The target is an HMA domain-containing protein from Microbacteriaceae.

Target sequence: MDQQQRPDLGLSPRSAPIPDGASTQEVLVTGMTCGHCVASVTEELSELAEVQQVAVDLRVGGASRVTITTSAPVGDDRIRSAIEEAGYAVAGSAGA

Starting nanobody, numbered sequentially along the chain: QVQLVESGGGLVQAGGSLRLSCAASGSISRFNSMGWYRQAPGKQREVVATSYDYGGTRYADSVKGRFTISRDNDKNTVDLQMNNLKPEDTADYYCRALYIDPSYVADIYWGQGTQVTVSS

This is the structural model for those sequences.
């Protein structure tokens, strides 16, 4: 597939984040058990201005993988805070 | 394709009211949330109000009690009623839609924005 074309805004090409030099960051998140948990984490992460896309590989009973695409690198503390605001925890506690 | 079109911005005196409207192409019921954000000169974009597909709403503390977000699925719009406007409400206002597909990939869509100016 060429580029997966998401719905085109058509009206304001400059008001949406454009993945020009986008960064991808992964975190492992514990405590997620269902789609509602995924939605909560996604909403909190998407309130960060740099976040363009969030993908969750949900693993009930373990650590789910959350992949975050941003317009510029976002500090791990900011990502952790958003996940904790949603009620979950970054796995490994070692940070990284 | 998703198209979000804001309308209703303009100049209003302090204490006045405005109603912003965000029209969407396609059904707004497909979005997990739709909401209004604003960006004042020299500030970061901030959330104003969010309407969730399950019916809940959420407001920034600074607008609570003065602004009301509503959906009209028949008109396919998300509206923001802004009452008792203050000069600090002056900003560009943006409609946002959040779509989370069944694979848990979330996409964020923004409108072009509409300017609100509140004069003293």
């Amino acid at each position: 597939m060429d580029q997966q074309q998401r719905p085109d805004l058509g009206l304001s090409p400059r008001s949406a984040p454009i993945p020009d030099g986008a960064s991808t960051q992964e975190v492992l998140v514990t405590g997620m058990t269902c789609g509602h948990c995924v939605a909560s984490v996604t909403e909190e992460l998407s309130e960060l201005a740099e976040v363009q896309q969030v993908a969750v590989d949900l693993r009930v009973g373990g650590a789910s993988r959350v992949t975050i695409t941003t317009s510029a690198p976002v500090g791990d503390d900011r990502i952790r805070s958003a996940i904790e605001e949603a009620g979950y925890a970054v796995a490994g506690s070692a940070g990284a | 394709q998703v198209q979000l079109v804001e309308s209703g911005g303009g100049l209003v005196q302090a204490g006045g009211s405005l109603r912003l409207s965000c029209a969407a192409s396609g059904s707004i019921s497909r979005f997990n949330s739709m909401g209004w954000y604003r960006q004042a000169p020299g500030k970061q974009r901030e959330v104003v109000a969010t309407s969730y597909d399950y019916g809940g709403t959420r407001y920034a503390d600074s607008v609570k009690g003065r602004f009301t977000i509503s959906r009209d699925n028949d008109k396919n719009t998300v509206d923001l009623q802004m009452n008792n406007l203050k000069p600090e409400d002056t900003a560009d206002y943006y409609c946002r839609a959040l779509y989370i597909d069944p694979s848990y990939v979330a996409d964020i869509y923004w409108g072009q924005g509409t300017q609100v100016t509140v004069s003293s």

Every structure and binding outcome here is a computed prediction, not a measurement.

## Step 1: D107K, Y109N

Q: In the binder's CDR3, Asp107 forms a salt bridge with target Arg6 and a hydrogen bond with Gln53, while Tyr109 has no steady contact. What do D107K and Y109N do?

A: Predicted affinity is about the same, so the starting design remains the template. The pose shifts, Lys107 only grazes target Gln53, and Asn109 makes no lasting contact. The salt bridge appears dispensable.

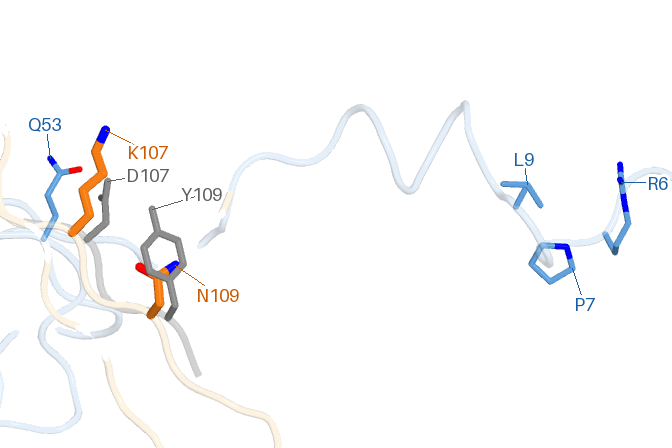
D107K and Y109N near target Arg6 and Gln53, with old side chains gray, new ones orange and target residues blue. In every panel, a dashed line is a polar contact in that particular model; the text goes by what most predictions agree on, which may be fewer bonds.

## Step 2: Y52H, L98A, Y99T

Q: Binder Tyr52 (CDR2) and Leu98 (CDR3) rest against Glu43 on a target helix, and Tyr99 brushes target Arg6. How do Y52H, L98A and Y99T fare?

A: They bring a predicted gain and enter the template. In a shifted pose, His52 stays against target Glu43 and hydrogen-bonds to Glu47, while Ala98 and Thr99 lose contact. Binder Tyr37 and Val47 also reach target Glu47, perhaps offsetting the bonds that binder Ser33 and Arg96 lose with Glu43.

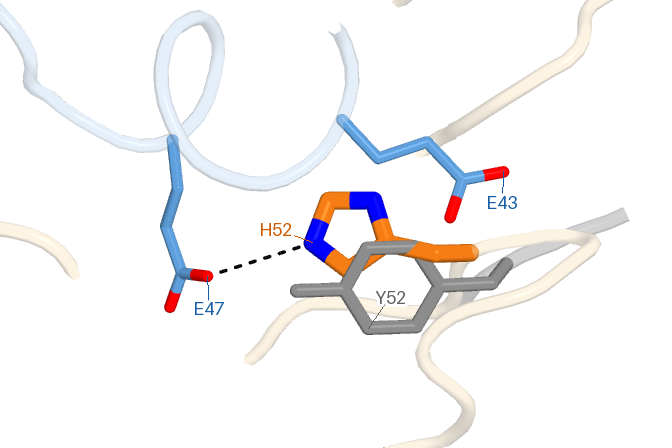
Y52H beside target Glu43 and Glu47, with the old binder laid onto the new pose.

## Step 3: R58I, V105P, I108L

Q: Binder Arg58, in CDR2, forms salt bridges with target Glu44 and Glu47. Val105 and Ile108 lie against the target strand at Gln53 and Gln52. What follows R58I, V105P and I108L?

A: The predicted loss is large, and the template stands. No reliable pose emerges. Removing a positive charge beside glutamates could be costly, as could a proline distorting CDR3, but the effects cannot be separated.

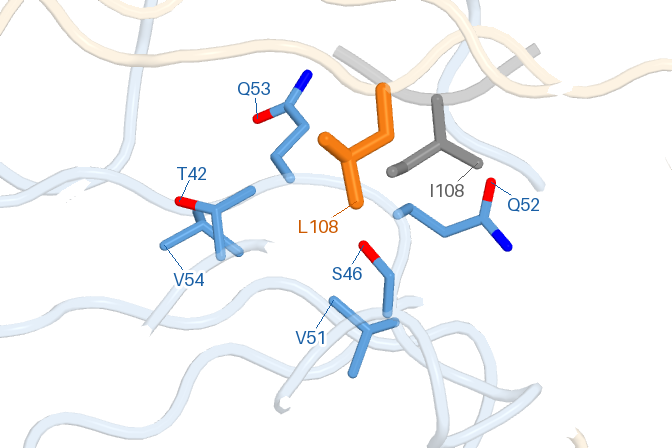
I108L near target Ser46, Val51 and Gln52.

## Step 4: T50K, H52K, R96I

Q: Binder Thr50 and His52 hydrogen-bond to target Glu47, and Arg96 bonds to the target backbone from Ser46 to Leu48 and at Val51. What about T50K, H52K and R96I?

A: This variant is predicted to bind worse and is dropped. As the pose moves, Lys50 forms salt bridges with target Glu43 and Glu47, Lys52 rests on Glu43, and Ile96 hardly reaches Ser46. Isoleucine's side chain cannot hydrogen-bond, which may cost more than the new charge pairs return.

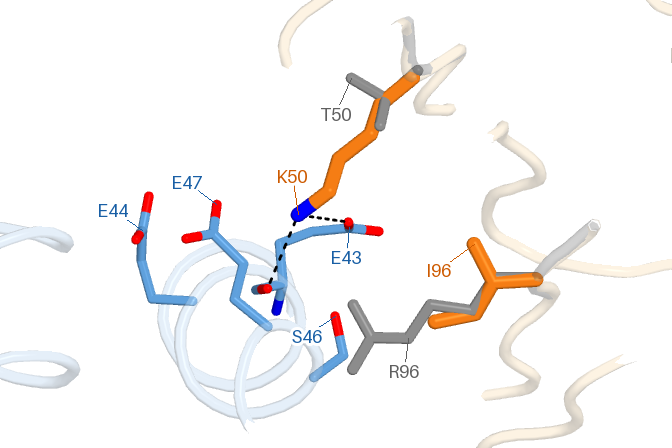
R96I and T50K near target Glu43, Ser46 and Glu47, with the old binder laid onto the new pose.

## Step 5: R96H, D107N

Q: Binder Arg96 still holds the target backbone where the helix ends, and Asp107 now only skims target Ser15 and Gln53. How do R96H and D107N compare?

A: Predicted affinity is higher, and both mutations are kept. His96 lies against target Ser46 and bonds to its backbone, while Asn107 hydrogen-bonds to target Ser15 and Gln53. A neutral amide can both donate and accept hydrogen bonds, which may suit these uncharged partners.

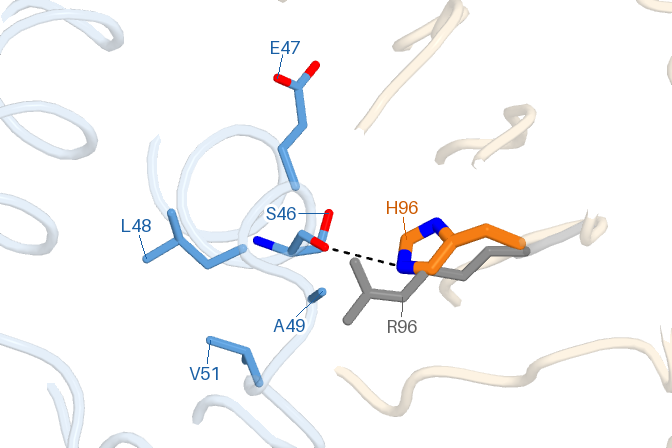
R96H beside target Ser46 through Ala49 and Val51.

## Step 6: N32H, Y109P

Q: Binder Asn32, in CDR1, lightly touches target Glu43, and Tyr109 does the same with target Pro13. What comes of N32H and Y109P?

A: The design is predicted to bind far worse and is discarded. It has no dependable pose, and such faint original contacts don't explain why. Proline may disturb the base of CDR3.

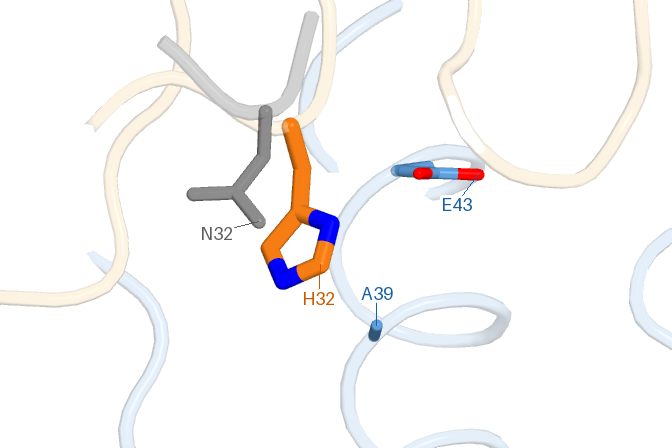
N32H near target Ala39 and Glu43, with the variant laid onto the earlier design's pose.

## Step 7: H52V, I100V, A106L

Q: Binder His52 contacts target Glu43 and Glu47, and Ile100 covers target Ala39 and Thr42. Ala106 sits against Thr42 and pairs backbones with target Val54. What happens with H52V, I100V and A106L?

A: Predicted affinity is much lower, leaving the template unchanged. The binder cannot be placed with confidence. Valine offers the glutamates no polar partner, and leucine may crowd the helix, though neither is tested alone.

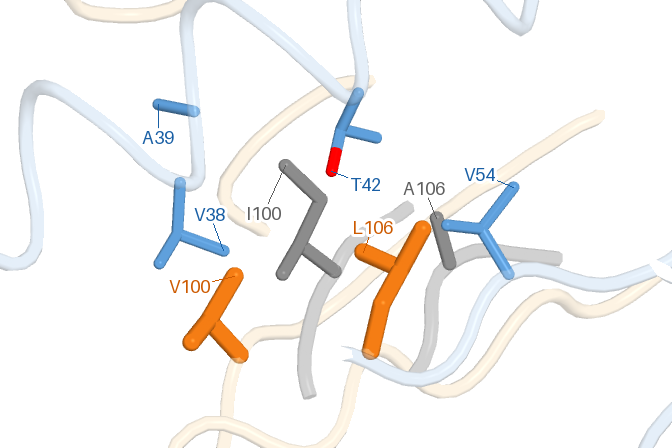
A106L and I100V near target Ala39, Thr42 and Val54.

## Step 8: H52Y, I100L, S103Y

Q: Binder His52 and Ile100 keep those helix contacts, while Ser103 barely reaches target Val56. What is the effect of H52Y, I100L and S103Y?

A: The design is predicted to bind better and becomes the template. The pose shifts: Tyr52 hydrogen-bonds to target Glu43, Leu100 moves onto Gly35 and Val38, and Tyr103 meets Ser12. Binder Thr50 lets go of target Glu47. The new nonpolar packing may help, but the credit cannot be divided.

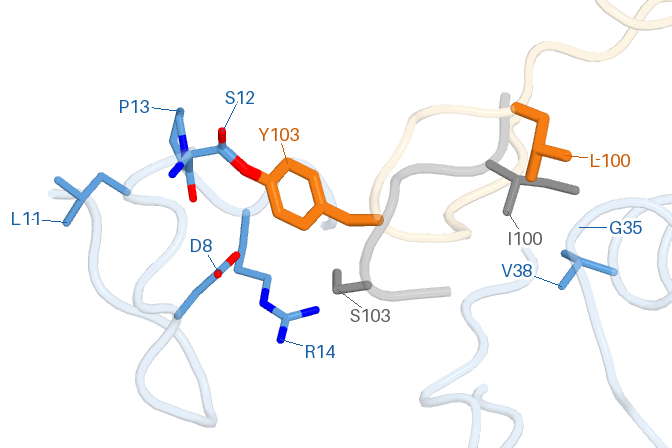
S103Y and I100L with target Ser12, Gly35 and Val38.

## Step 9: S29D, D53S

Q: Neither binder Ser29, in CDR1, nor Asp53, in CDR2, steadily touches the target. Do S29D and D53S matter?

A: They give a predicted loss and are not kept. The new residues make no steady contact either, though binder Thr50 slips off target Glu43. The contacts offer little explanation, and an indirect effect on loop shape is possible.

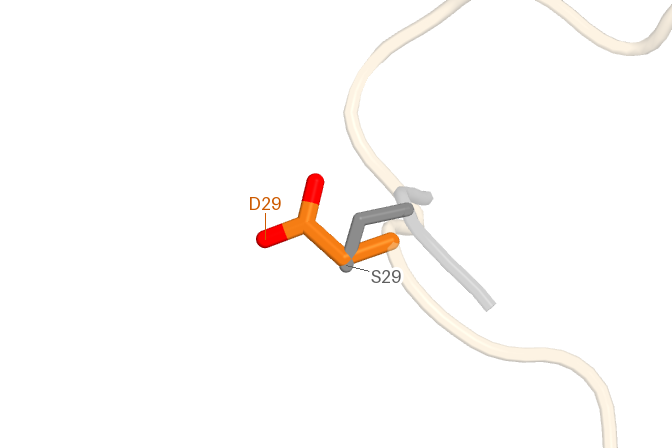
S29D, with no target residue close enough to draw.

## Step 10: A98I, Y104G, N107D

Q: Binder Tyr104 lies across target Gly35, Val38, Val56 and Leu58, pairing backbones with Val56. Asn107 bonds to target Gln53, and Ala98 is out of contact. Where do A98I, Y104G and N107D lead?

A: To a large predicted loss, so the template stays. In the altered pose, Ile98 reaches target Thr42 and Asp107 disengages. Gly104 keeps the backbone bond but leaves the hydrophobic patch uncovered, probably a major cost.

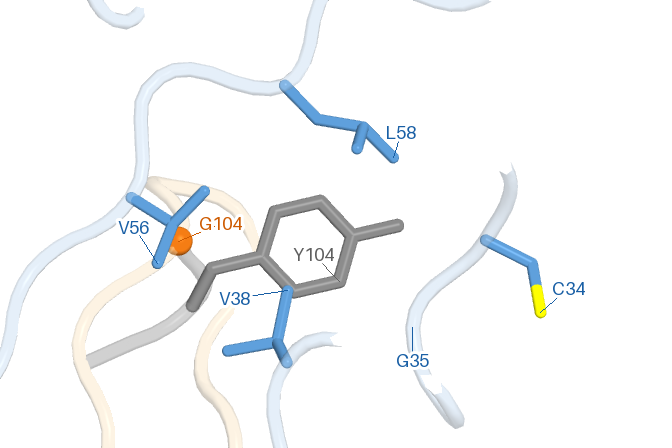
Y104G beside target Gly35, Val38, Val56 and Leu58.

## Step 11: N32D, Y52H, I108L

Q: Binder Asn32 grazes target Ala39, and Tyr52 bonds to Glu43. Ile108 touches target Thr42, Val51 and Gln52, pairing backbones with Gln52. How do N32D, Y52H and I108L perform?

A: Predicted binding is far weaker, and the variant is set aside. The pose moves, Asp32 is out of contact, and His52 keeps the bond to target Glu43. Leu108 loses target Thr42 and the backbone pairing, so isoleucine's branching may fit the strand better. Y52H was part of a predicted gain in step 2, so context or the accompanying mutations matter.

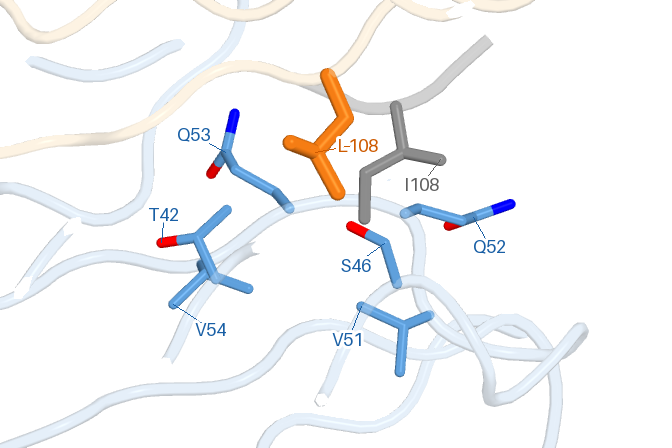
I108L near target Thr42, Val51 and Gln52.

## Step 12: A98I, D101S

Q: Binder Ala98 and Asp101, both in CDR3, lack steady target contacts. What do A98I and D101S change?

A: Predicted affinity is lower, and the template holds. Ile98 packs against target Thr42, Ser101 stays clear, and the pose shifts. The added bulk may nudge the binder out of position, or Asp101 may have supported the loop.

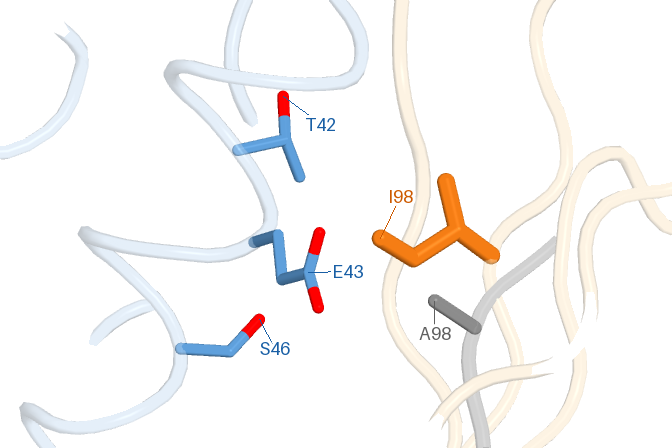
A98I near target Thr42, Glu43 and Ser46.

## Step 13: A98I, Y103G, Y104G

Q: Binder Ala98 is clear of the target, Tyr103 rests on target Ser12, and Tyr104 covers the patch around Val38 and Leu58. What results from A98I, Y103G and Y104G?

A: A steep predicted loss keeps them out of the template. The binder shifts, Ile98 meets target Thr42, and the glycines retain only a brush and a backbone bond with target Val56. Binder Asn107 and Ile108 lose their hydrogen bonds to the strand. Losing the rings probably both removes packing and loosens CDR3.

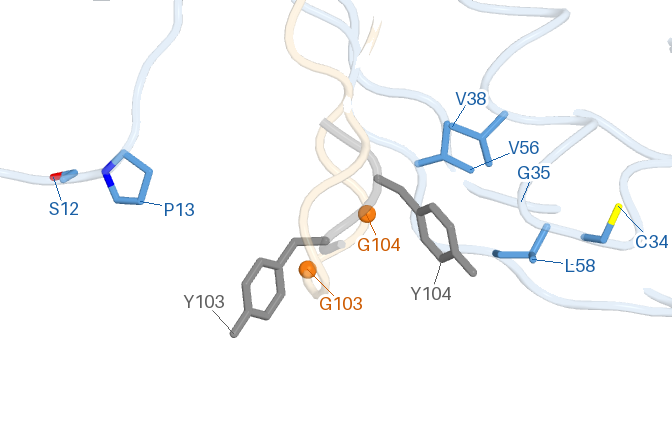
Y104G and Y103G near target Ser12, Val38, Val56 and Leu58.

## Step 14: Y52K, L100M, Y103S

Q: Binder Tyr52 bonds to target Glu43, Leu100 sits on Gly35 and Val38, and Tyr103 touches Ser12. How do Y52K, L100M and Y103S turn out?

A: The trio yields a predicted gain and is carried forward. In a new pose, Lys52 lies along target Glu43 and forms salt bridges with Glu44 and Glu47. Met100 covers target Val38 and Ala39, Ser103 skims Val56, and binder Thr50 regains Glu47. Charge matching is a plausible reason. Lys52 formed no such bridges in step 4, where neighboring Lys50 may have competed.

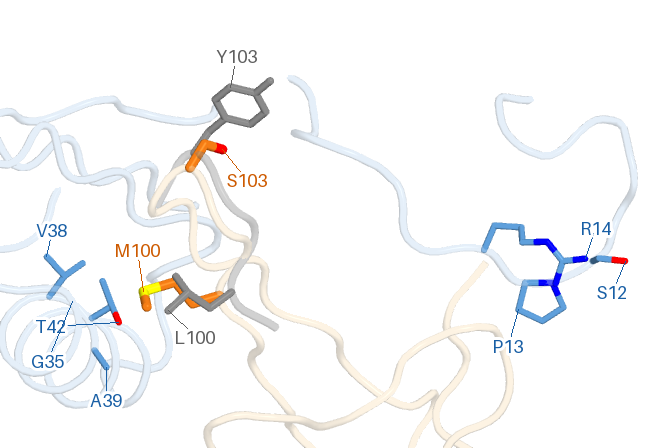
Y103S and L100M with target Ser12, Val38 and Ala39.

## Step 15: V105L, A106F, N107L

Q: Binder Val105 and Asn107 contact target Gln53, while Ala106 touches Thr42 and pairs backbones with Val54. What do V105L, A106F and N107L do?

A: The variant is predicted to bind worse and is left behind. Leu105 adds target Ala55, and Phe106 spreads over Glu43, Ser46 and Val54, but Leu107 cannot hydrogen-bond to Gln53. Extra packing on a partly polar surface may not repay that missing bond.

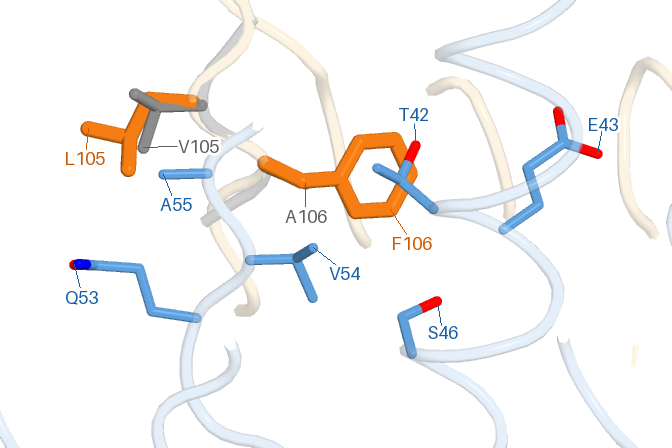
A106F and V105L beside target Thr42, Glu43, Ser46 and Gln53 through Ala55.

## Step 16: K52Y, Y109S

Q: Binder Lys52 bridges target Glu44 and Glu47, and Tyr109 just brushes target Ser15. What follows K52Y and Y109S?

A: Predicted affinity falls sharply, and the template is retained. The pose shifts, Tyr52 bonds only to target Glu43, and Ser109 has no steady contact. Binder Tyr37 and Thr50 lose their bonds to target Glu47. Weaker anchoring there is a likely cause, though Y109S may contribute.

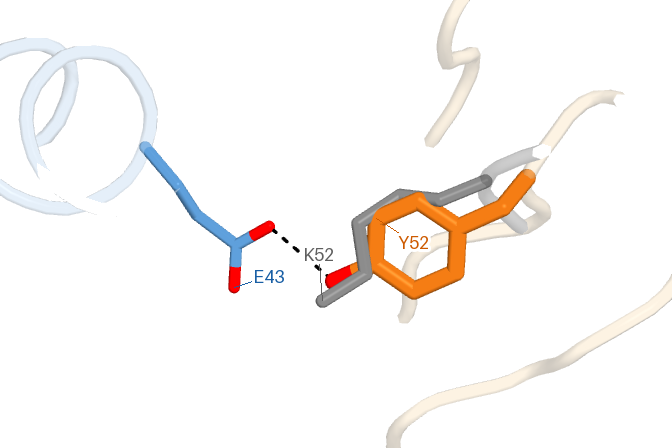
K52Y beside target Glu43, with the old binder laid onto the new pose.

## What this target wants

The best design is the template from step 14, predicted to bind far better than the start. It carries Y52K, R96H, L98A, Y99T, I100M and D107N.

Final sequence: QVQLVESGGGLVQAGGSLRLSCAASGSISRFNSMGWYRQAPGKQREVVATSKDYGGTRYADSVKGRFTISRDNDKNTVDLQMNNLKPEDTADYYCHAATMDPSYVANIYWGQGTQVTVSS

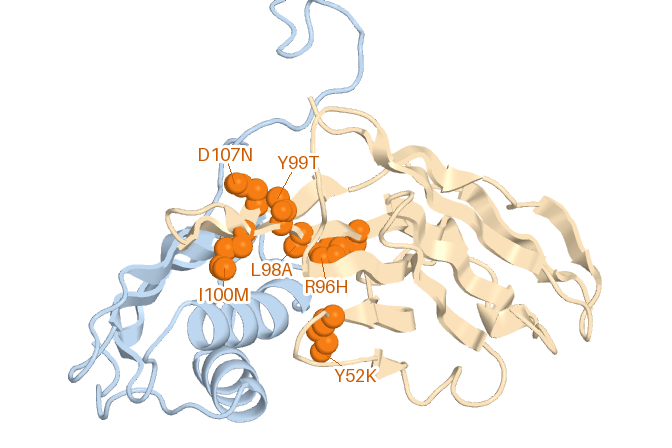
The final complex, target pale blue and binder pale orange, with side chains that differ from the start as orange spheres.

Against the target's acidic helix (Glu43, Glu44 and Glu47), the predictions favor positive and hydrogen-bonding groups. Binder Lys52 and Arg58 supply the salt bridges, with Arg58 also reaching target Glu85, while Thr50 and framework Tyr37 bond to Glu47. Binder Tyr54 lies along the helix, and His96 bonds to the backbone near its end.

Around target Val38, they favor hydrophobic cover from a large aromatic at binder position 104 and an aliphatic chain such as Met100. Along the target strand, binder Tyr104 and Ala106 pair backbones with Val56 and Val54, Asn107 gives Gln53 a neutral polar partner, and Val105 and Ile108 add packing.

The predictions disfavor variants with glycine at binder position 104, proline at 105 or 109, leucine at 108, added bulk at 98 or 106, or nonpolar replacements at 52, 58, 96 or 107. Every mutation was tested alongside others, so these preferences are inferences, and position 52 shows how much they can depend on the rest of the binder.